Mutations in a minibinder against a lectin-like protein from Eupercaria

The binder covers a surface of this lectin-like protein made of one helix, neighbouring strands and several loops, where hydrophobic side chains lie among charged and polar ones. The binder has 67 residues and meets the target with two helices. All structures and binding effects described here are computed, and none has been measured.

Target sequence: MKTLTLLALSLAVALGMSPGKDEVPGPMVEDGPPAEGPVEEADPAPEDQQEIQTKGGHHCPGFSHDGRCYRFFRAPKTARNAEVFCQKLSAGGHLASITSQHLHREVMRLILRANGAPTHVWVGGLRYLTTGRFVWLDGSSWIYADWRPGKPRPTSNVDNCVELLANGKFNDLRCSETEAFICSHPE

Starting binder: RYFKNFFKRFKEEFEQLKKEAKNPHLPPSEKEELKEMLEFLKAVLKAMKKREKEKEKRKKKEKKKKR

The predicted pose of the binder on its target:
Amino acid sequence: MKTLTLLALSLAVALGMSPGKDEVPGPMVEDGPPAEGPVEEADPAPEDQQEIQTKGGHHCPGFSHDGRCYRFFRAPKTARNAEVFCQKLSAGGHLASITSQHLHREVMRLILRANGAPTHVWVGGLRYLTTGRFVWLDGSSWIYADWRPGKPRPTSNVDNCVELLANGKFNDLRCSETEAFICSHPE
Amino acid sequence: RYFKNFFKRFKEEFEQLKKEAKNPHLPPSEKEELKEMLEFLKAVLKAMKKREKEKEKRKKKEKKKKR
């Protein structure tokens, strides 16, 4: 068991998904002090964004689907921290469930529109270790998926969270990775 | 009904992971991920519990108003 785990990590390195071991001579620049040089904090121009809400006082910054607002957030978080963020964002908020091809396409459009380019995002899928089954954190039925070829991994004790890859495919990976994410919440 | 079953299964998963976290033979990377999963499930269970309490308060309030 433990030997197989090491082989899996080594394979990930070979595929460019390095777990960090392969003594890449370029060490992680840990003490690269934050290059605090030109921290060009983007100007907050929130006032202009608020005026768009004149049409009825209701606004979903992303898109609405089936009574829920879907929103993209670029700042990377672990899957746990992203889920907590979504829950605090609005009552009933969660990492988004992708339950149909139509919703899947709308989420991909949101990512492209909000980010300017495709990127990976957390969604609300979670693998139960006891059964290996996937669930949506918002309690939606797991009735749709579009897995990357060869995924989900048949036997993984570590790849328990679900992302959309930049090409839109589902992929299971460590919940401790940090990524952009999609929230949904009731309107 | 679905929410209660979903909550129950989440709670069962949390308890099982706590047992597995006591295994002294876990490789370090699996131990770290298991710790993250425990914190994750704990956060989700907390939110589910809060939502249930809010729902019950709303039901009581609405029932009073209809009288």

Residues numbered up to 67 below are the binder's, and higher numbers are the target's. The first binder helix lies along the target's Tyr128, Leu129 and Thr130, while the second runs from Val158 and Arg174, past Arg80 and Leu137, to His94. Each candidate is compared with the baseline, the best design up to that point.

The first candidate is M48R, in the second helix, where Met48 grazes the target's Leu137. With this mutation, the target is predicted to find the binder an essentially unchanged partner. Arg48 makes no lasting contact, so one marginal side chain seems to replace another. The baseline stays.

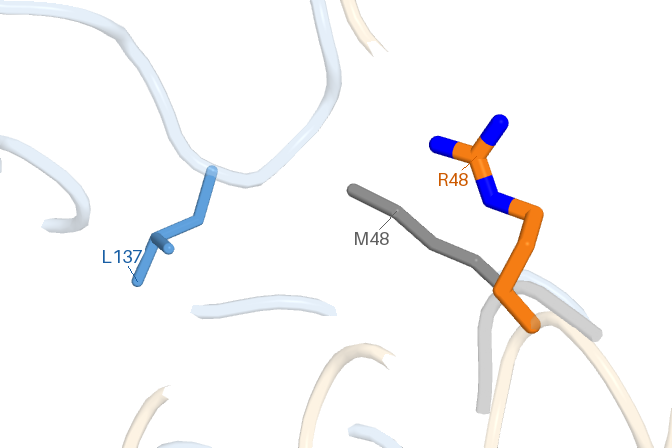
M48R beside the target's Leu137, with the old side chain gray, the new one orange and target residues blue. Each close-up shows one of several predicted models, with close polar atoms joined by dashes; only those that persist from model to model count as bonds in the text.

M48R+R51E pairs that mutation with one a turn further along, where Arg51 lies against the target's His94 and hydrogen-bonds to it. In this variant, the modelled bond with the target is stronger than in the baseline. Glu51 keeps a hydrogen bond to His94, and Arg48 now hydrogen-bonds to the backbone of Leu137 and Asp138. Removing the neighbouring positive charge may let Arg48 settle there, although R51E is not tried alone. Both mutations are carried forward.

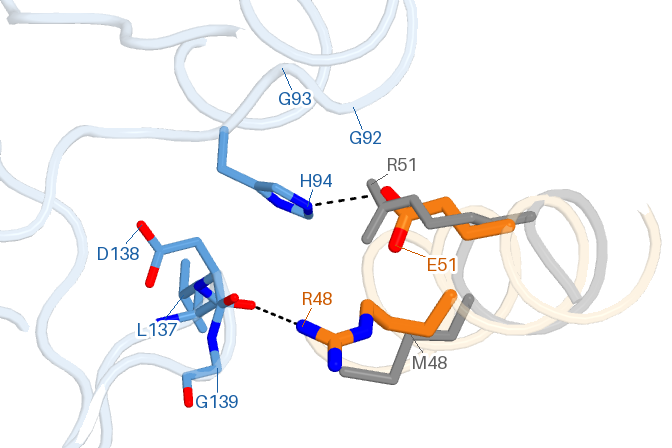
M48R+R51E with the target's His94, Leu137 and Asp138.

E33K+E36M replaces two acids in the second helix. Glu33 touches the target's Val158 and Arg174 and hydrogen-bonds to Cys175 and Ser176, while Glu36 forms a salt bridge with Arg80. Checked in silico, the pair looks like a major downgrade. The binder can no longer be placed reliably. Losing two negative charges that face arginines is a plausible cause, but the blame cannot be divided between them.

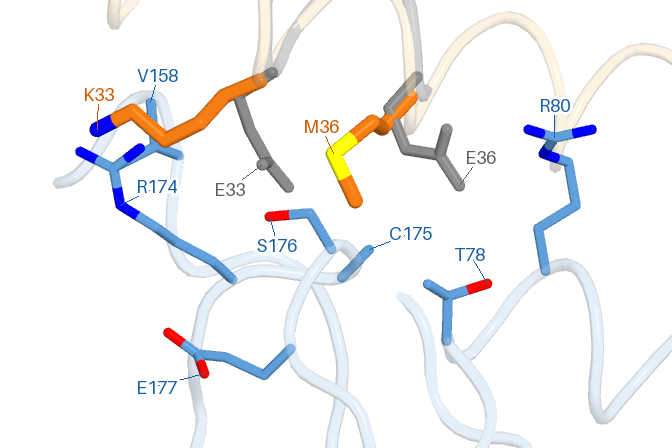
E33K+E36M overlaid on the baseline's pose, near the target's Arg80, Arg174 and Ser176.

R9H+E13D alters the first helix. Arg9 brushes the target's Tyr128, and Glu13 rests on Tyr128 and Leu129, hydrogen-bonding to the Leu129 and Thr130 backbone and the Thr130 side chain. The pair is expected to lower affinity. His9 sits against Tyr128 and Asp13 keeps the hydrogen bonds, but binder residues Gln16, Glu30 and Met37 lose contacts. The shorter acid may shift the binder to reach its partners.

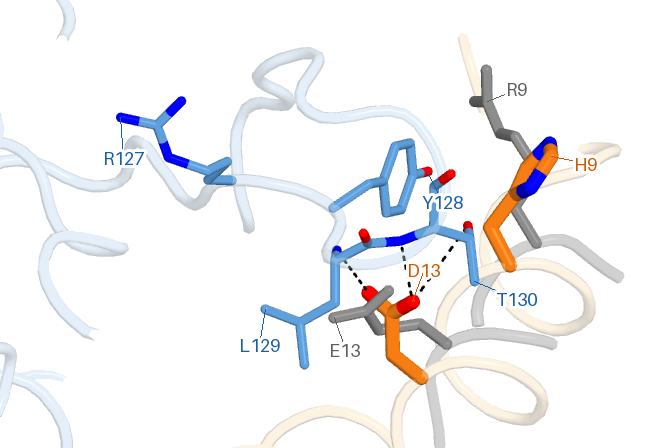
R9H+E13D with the target's Tyr128, Leu129 and Thr130.

F40R falls in the middle of the second helix, where Phe40 touches the target's Ala79, Arg80, Glu83, Leu126, Leu137, Cys161 and Cys175. With it, the target is predicted to find the binder a much looser partner. No dependable binding position emerges, probably because a largely hydrophobic pocket is a costly place to bury a charge.

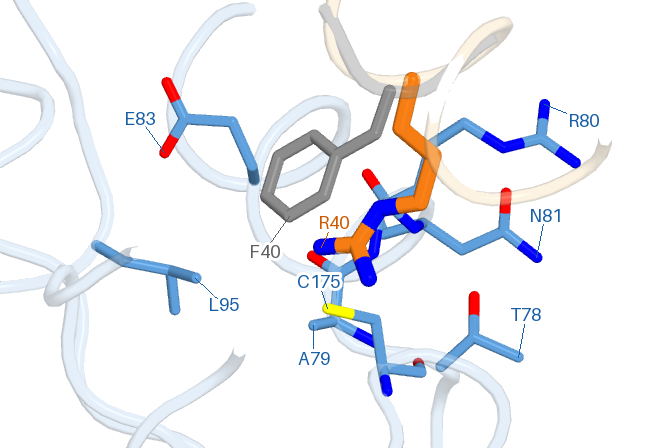
F40R overlaid on the baseline's pose, among the target's Ala79, Arg80, Glu83 and Cys175.

F40L puts a smaller hydrophobic side chain in the pocket that Phe40 fills. In this variant, the computed bond with the target is stronger than in the baseline. Leu40 touches only Arg80, Glu83 and Leu137, and the binder's Leu41 now reaches Leu126. The shorter contact list does not explain the gain, though leucine may let the helix seat more comfortably. F40L joins the baseline.

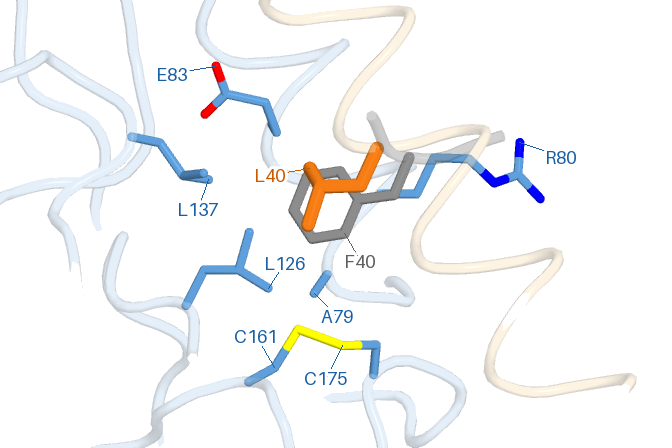
F40L with the target's Arg80, Glu83, Leu126 and Leu137.

R9H now comes alone, with Arg9 still only skimming the target's Tyr128. In silico, it looks like a wash. His9 makes equally faint contact, which suggests a peripheral position, and the mutation is not kept.

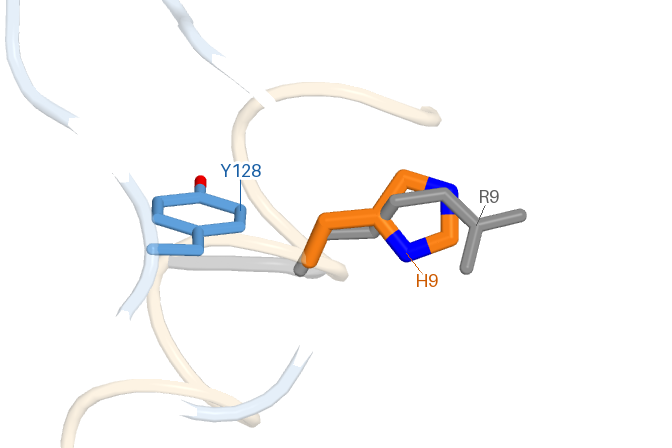
R9H beside the target's Tyr128.

E13D also comes alone. In this baseline, Glu13 lies against the target's Tyr128 and hydrogen-bonds to Thr130 and the Leu129 backbone. The mutation is expected to reduce affinity. Asp13 keeps Tyr128 and Thr130 but loses the backbone bond. Both candidates carrying aspartate here fall behind, so this loop seems to suit glutamate's extra reach.

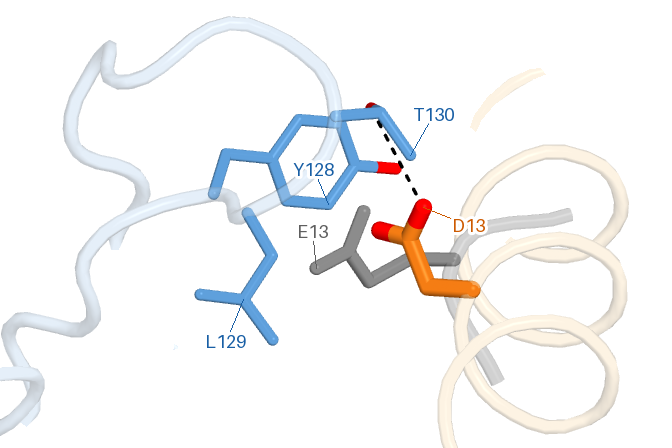
E13D with the target's Tyr128, Leu129 and Thr130.

E36D shortens the acid that forms a salt bridge with the target's Arg80 and touches Ser176. The target is predicted to find this binder a far looser partner. Asp36 hardly reaches either residue and the salt bridge is gone. The charge apparently helps only on a side chain long enough to deliver it.

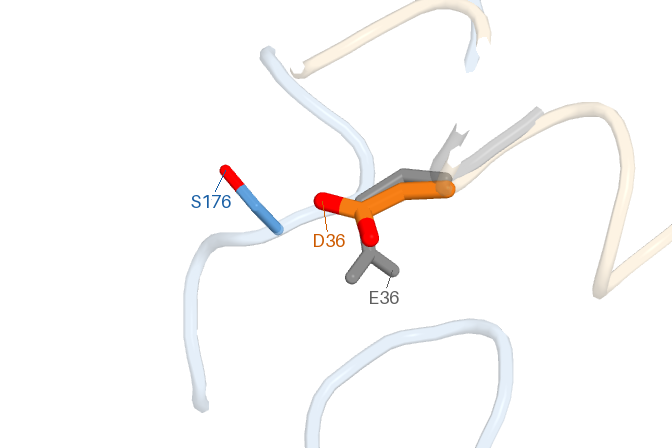
E36D near the target's Ser176, with the old binder overlaid on the new pose.

E51M removes the charge from Glu51, which in this baseline just grazes the target's Gly92. The modelled bond is about as strong as before. Met51 grazes Gly92 too, hinting that the earlier gain owed more to losing arginine here than to adding an acid. Glu51 stays.

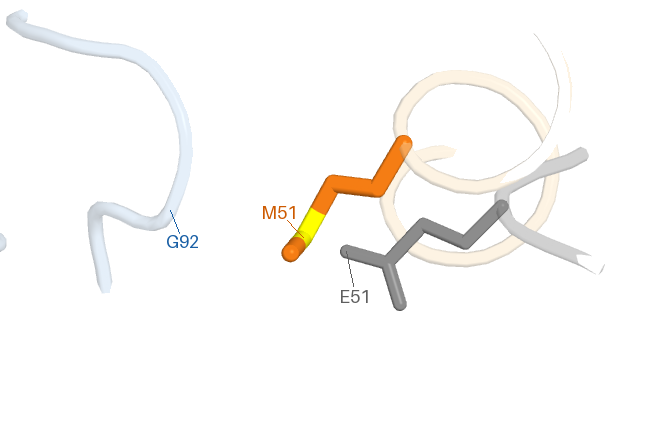
E51M beside the target's Gly92.

L41I moves the branch point of Leu41, which rests on the target's Leu126. The computed result looks like a draw. Ile41 keeps that contact, so either hydrophobic shape seems to serve, and the baseline stands.

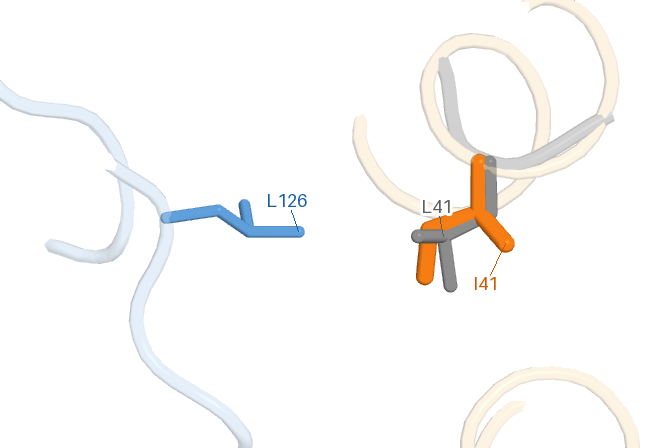
L41I against the target's Leu126.

E33D shortens Glu33, which here touches the target's Val158, forms a salt bridge with Arg174, and hydrogen-bonds to Ser176 and to the Cys175 and Ser176 backbone. It is expected to lower affinity. Asp33 retains only the salt bridge, suggesting that charge cannot stand in for the lost packing and hydrogen bonds.

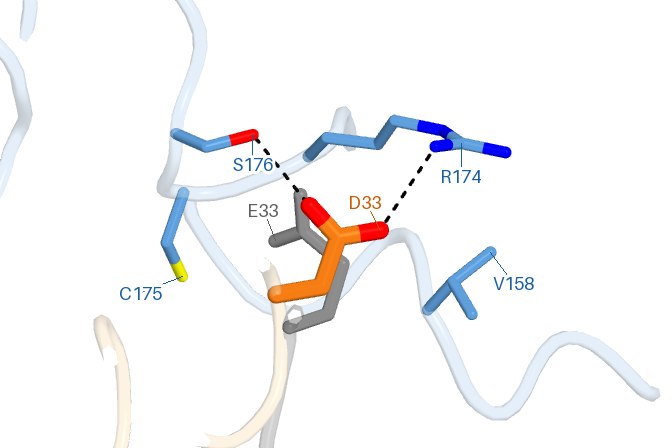
E33D with the target's Val158, Arg174, Cys175 and Ser176.

E33Q keeps the length of Glu33, with its salt bridge and hydrogen bonds at stake, and removes the charge. The target is predicted to find this binder a looser partner. Gln33 still touches Val158 and Arg174 and bonds to Ser176, but the salt bridge and backbone bonds disappear. The site appears to need length and charge together.

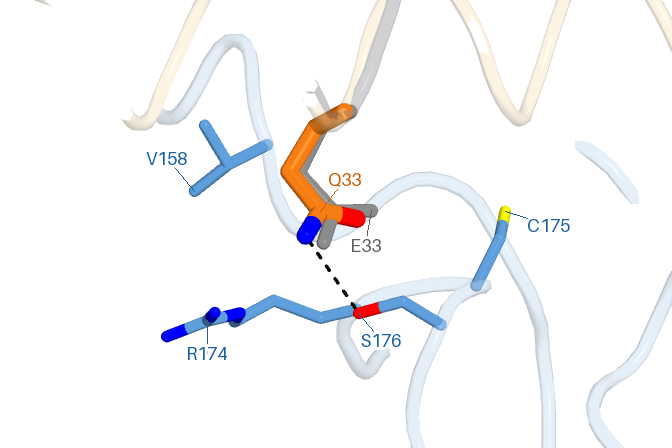
E33Q with the target's Val158, Arg174, Cys175 and Ser176.

A43Q enlarges Ala43, whose backbone hydrogen-bonds to Gln87 in the target's helix. In this variant, the predicted bond with the target is weaker than in the baseline. Gln43 keeps the hydrogen bond and adds contact with Val84, so the contacts do not account for the loss. A larger polar group may fit poorly between the helices.

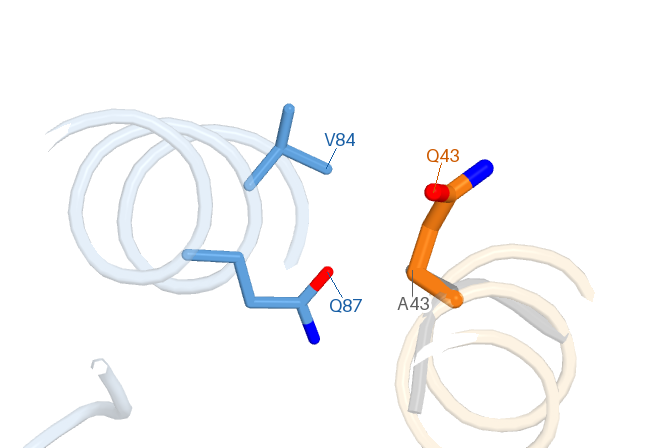
A43Q with the target's Val84 and Gln87.

F6M removes the ring of Phe6, which lies early in the first helix against the target's Val135, Trp136, Leu137 and Gly139. Checked in silico, it looks like a wash. Met6 only brushes Val135 and Gly139, so the ring's broad contact may contribute little. Phe6 remains.

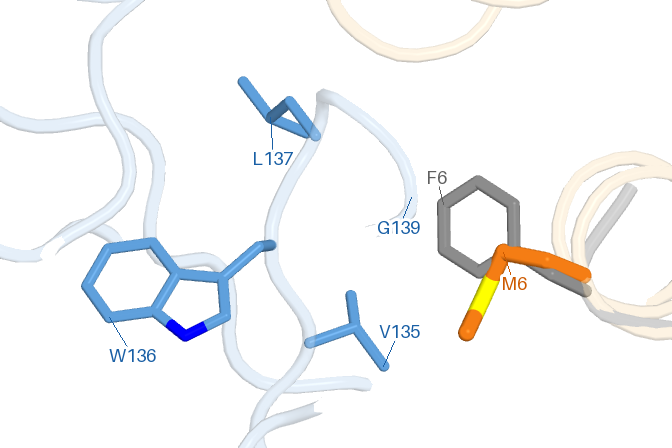
F6M with the target's Val135, Trp136, Leu137 and Gly139.

E39L makes Glu39 hydrophobic where it leans on the target's Arg80 without a salt bridge. This is expected to leave affinity intact. Leu39 leans on Arg80 as well, implying that the charge matters little, and the baseline is unchanged.

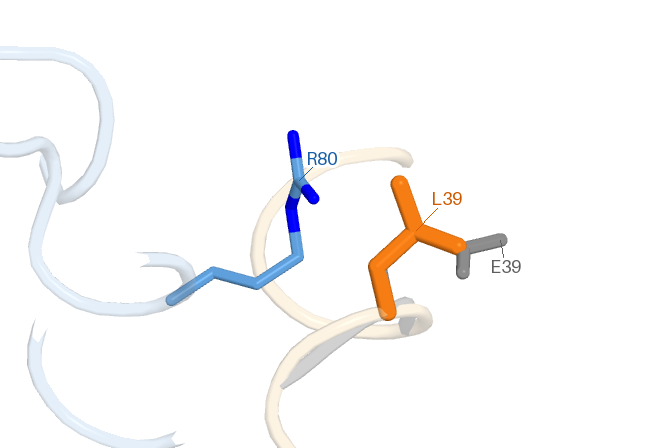
E39L against the target's Arg80.

E30D shortens Glu30, which touches the target's Val158 from early in the second helix. With it, the target is predicted to find the binder a tighter partner. Asp30 keeps Val158 and gains a salt bridge with Arg174, while binder residues Glu20, Glu36 and Met37 pick up contacts. The shorter side chain probably holds its charge in a better place, and E30D enters the baseline.

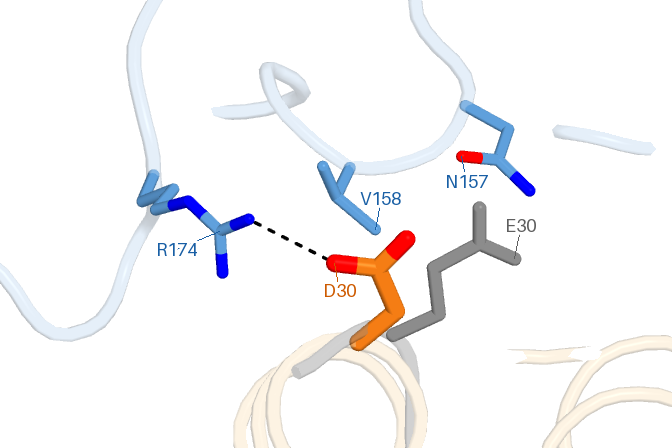
E30D with the target's Asn157, Val158 and Arg174.

R9H+E39K changes Arg9, at the fringe of the target's Tyr128, and Glu39, against Arg80. The modelled bond is about as strong as in the baseline. His9 skims Tyr128, and Lys39 touches Arg80 despite their like charges, perhaps because its flexible tip can stay in water. Neither mutation is kept.

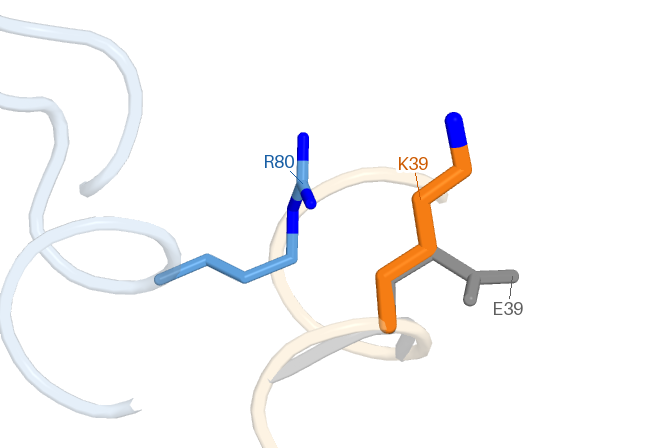
R9H+E39K, shown at position 39 beside the target's Arg80.

The best design overall carries E30D+F40L+M48R+R51E. It is predicted to bind far better than the starting binder, and its interface is modelled with confidence.

Final binder: RYFKNFFKRFKEEFEQLKKEAKNPHLPPSDKEELKEMLELLKAVLKARKKEEKEKEKRKKKEKKKKR

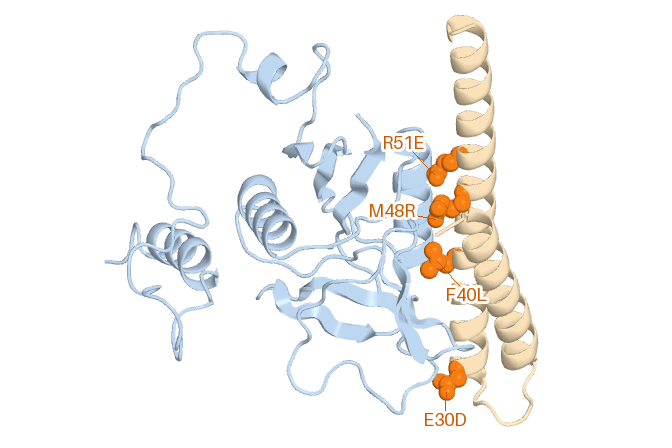
The final complex, with the target pale blue, the binder pale orange and the mutated side chains as orange spheres.

For this target, the predictions favor acids of the right length facing its arginines: glutamate at binder position 36 for Arg80, and glutamate at 33 with aspartate at 30 for Arg174. They also favor glutamate at 13 for the Leu129 and Thr130 loop, leucine over phenylalanine in the pocket at 40, and a small residue at 43. Arginine at 48, reaching the Leu137 backbone, is favored in combination with replacing Arg51. Positions 6, 9, 39 and 41 tolerate the alternatives tried, and 51 takes glutamate or methionine. The changes to avoid are shortening the acids at 13, 33 or 36, removing the negative charge at 33, burying arginine at 40 and placing glutamine at 43.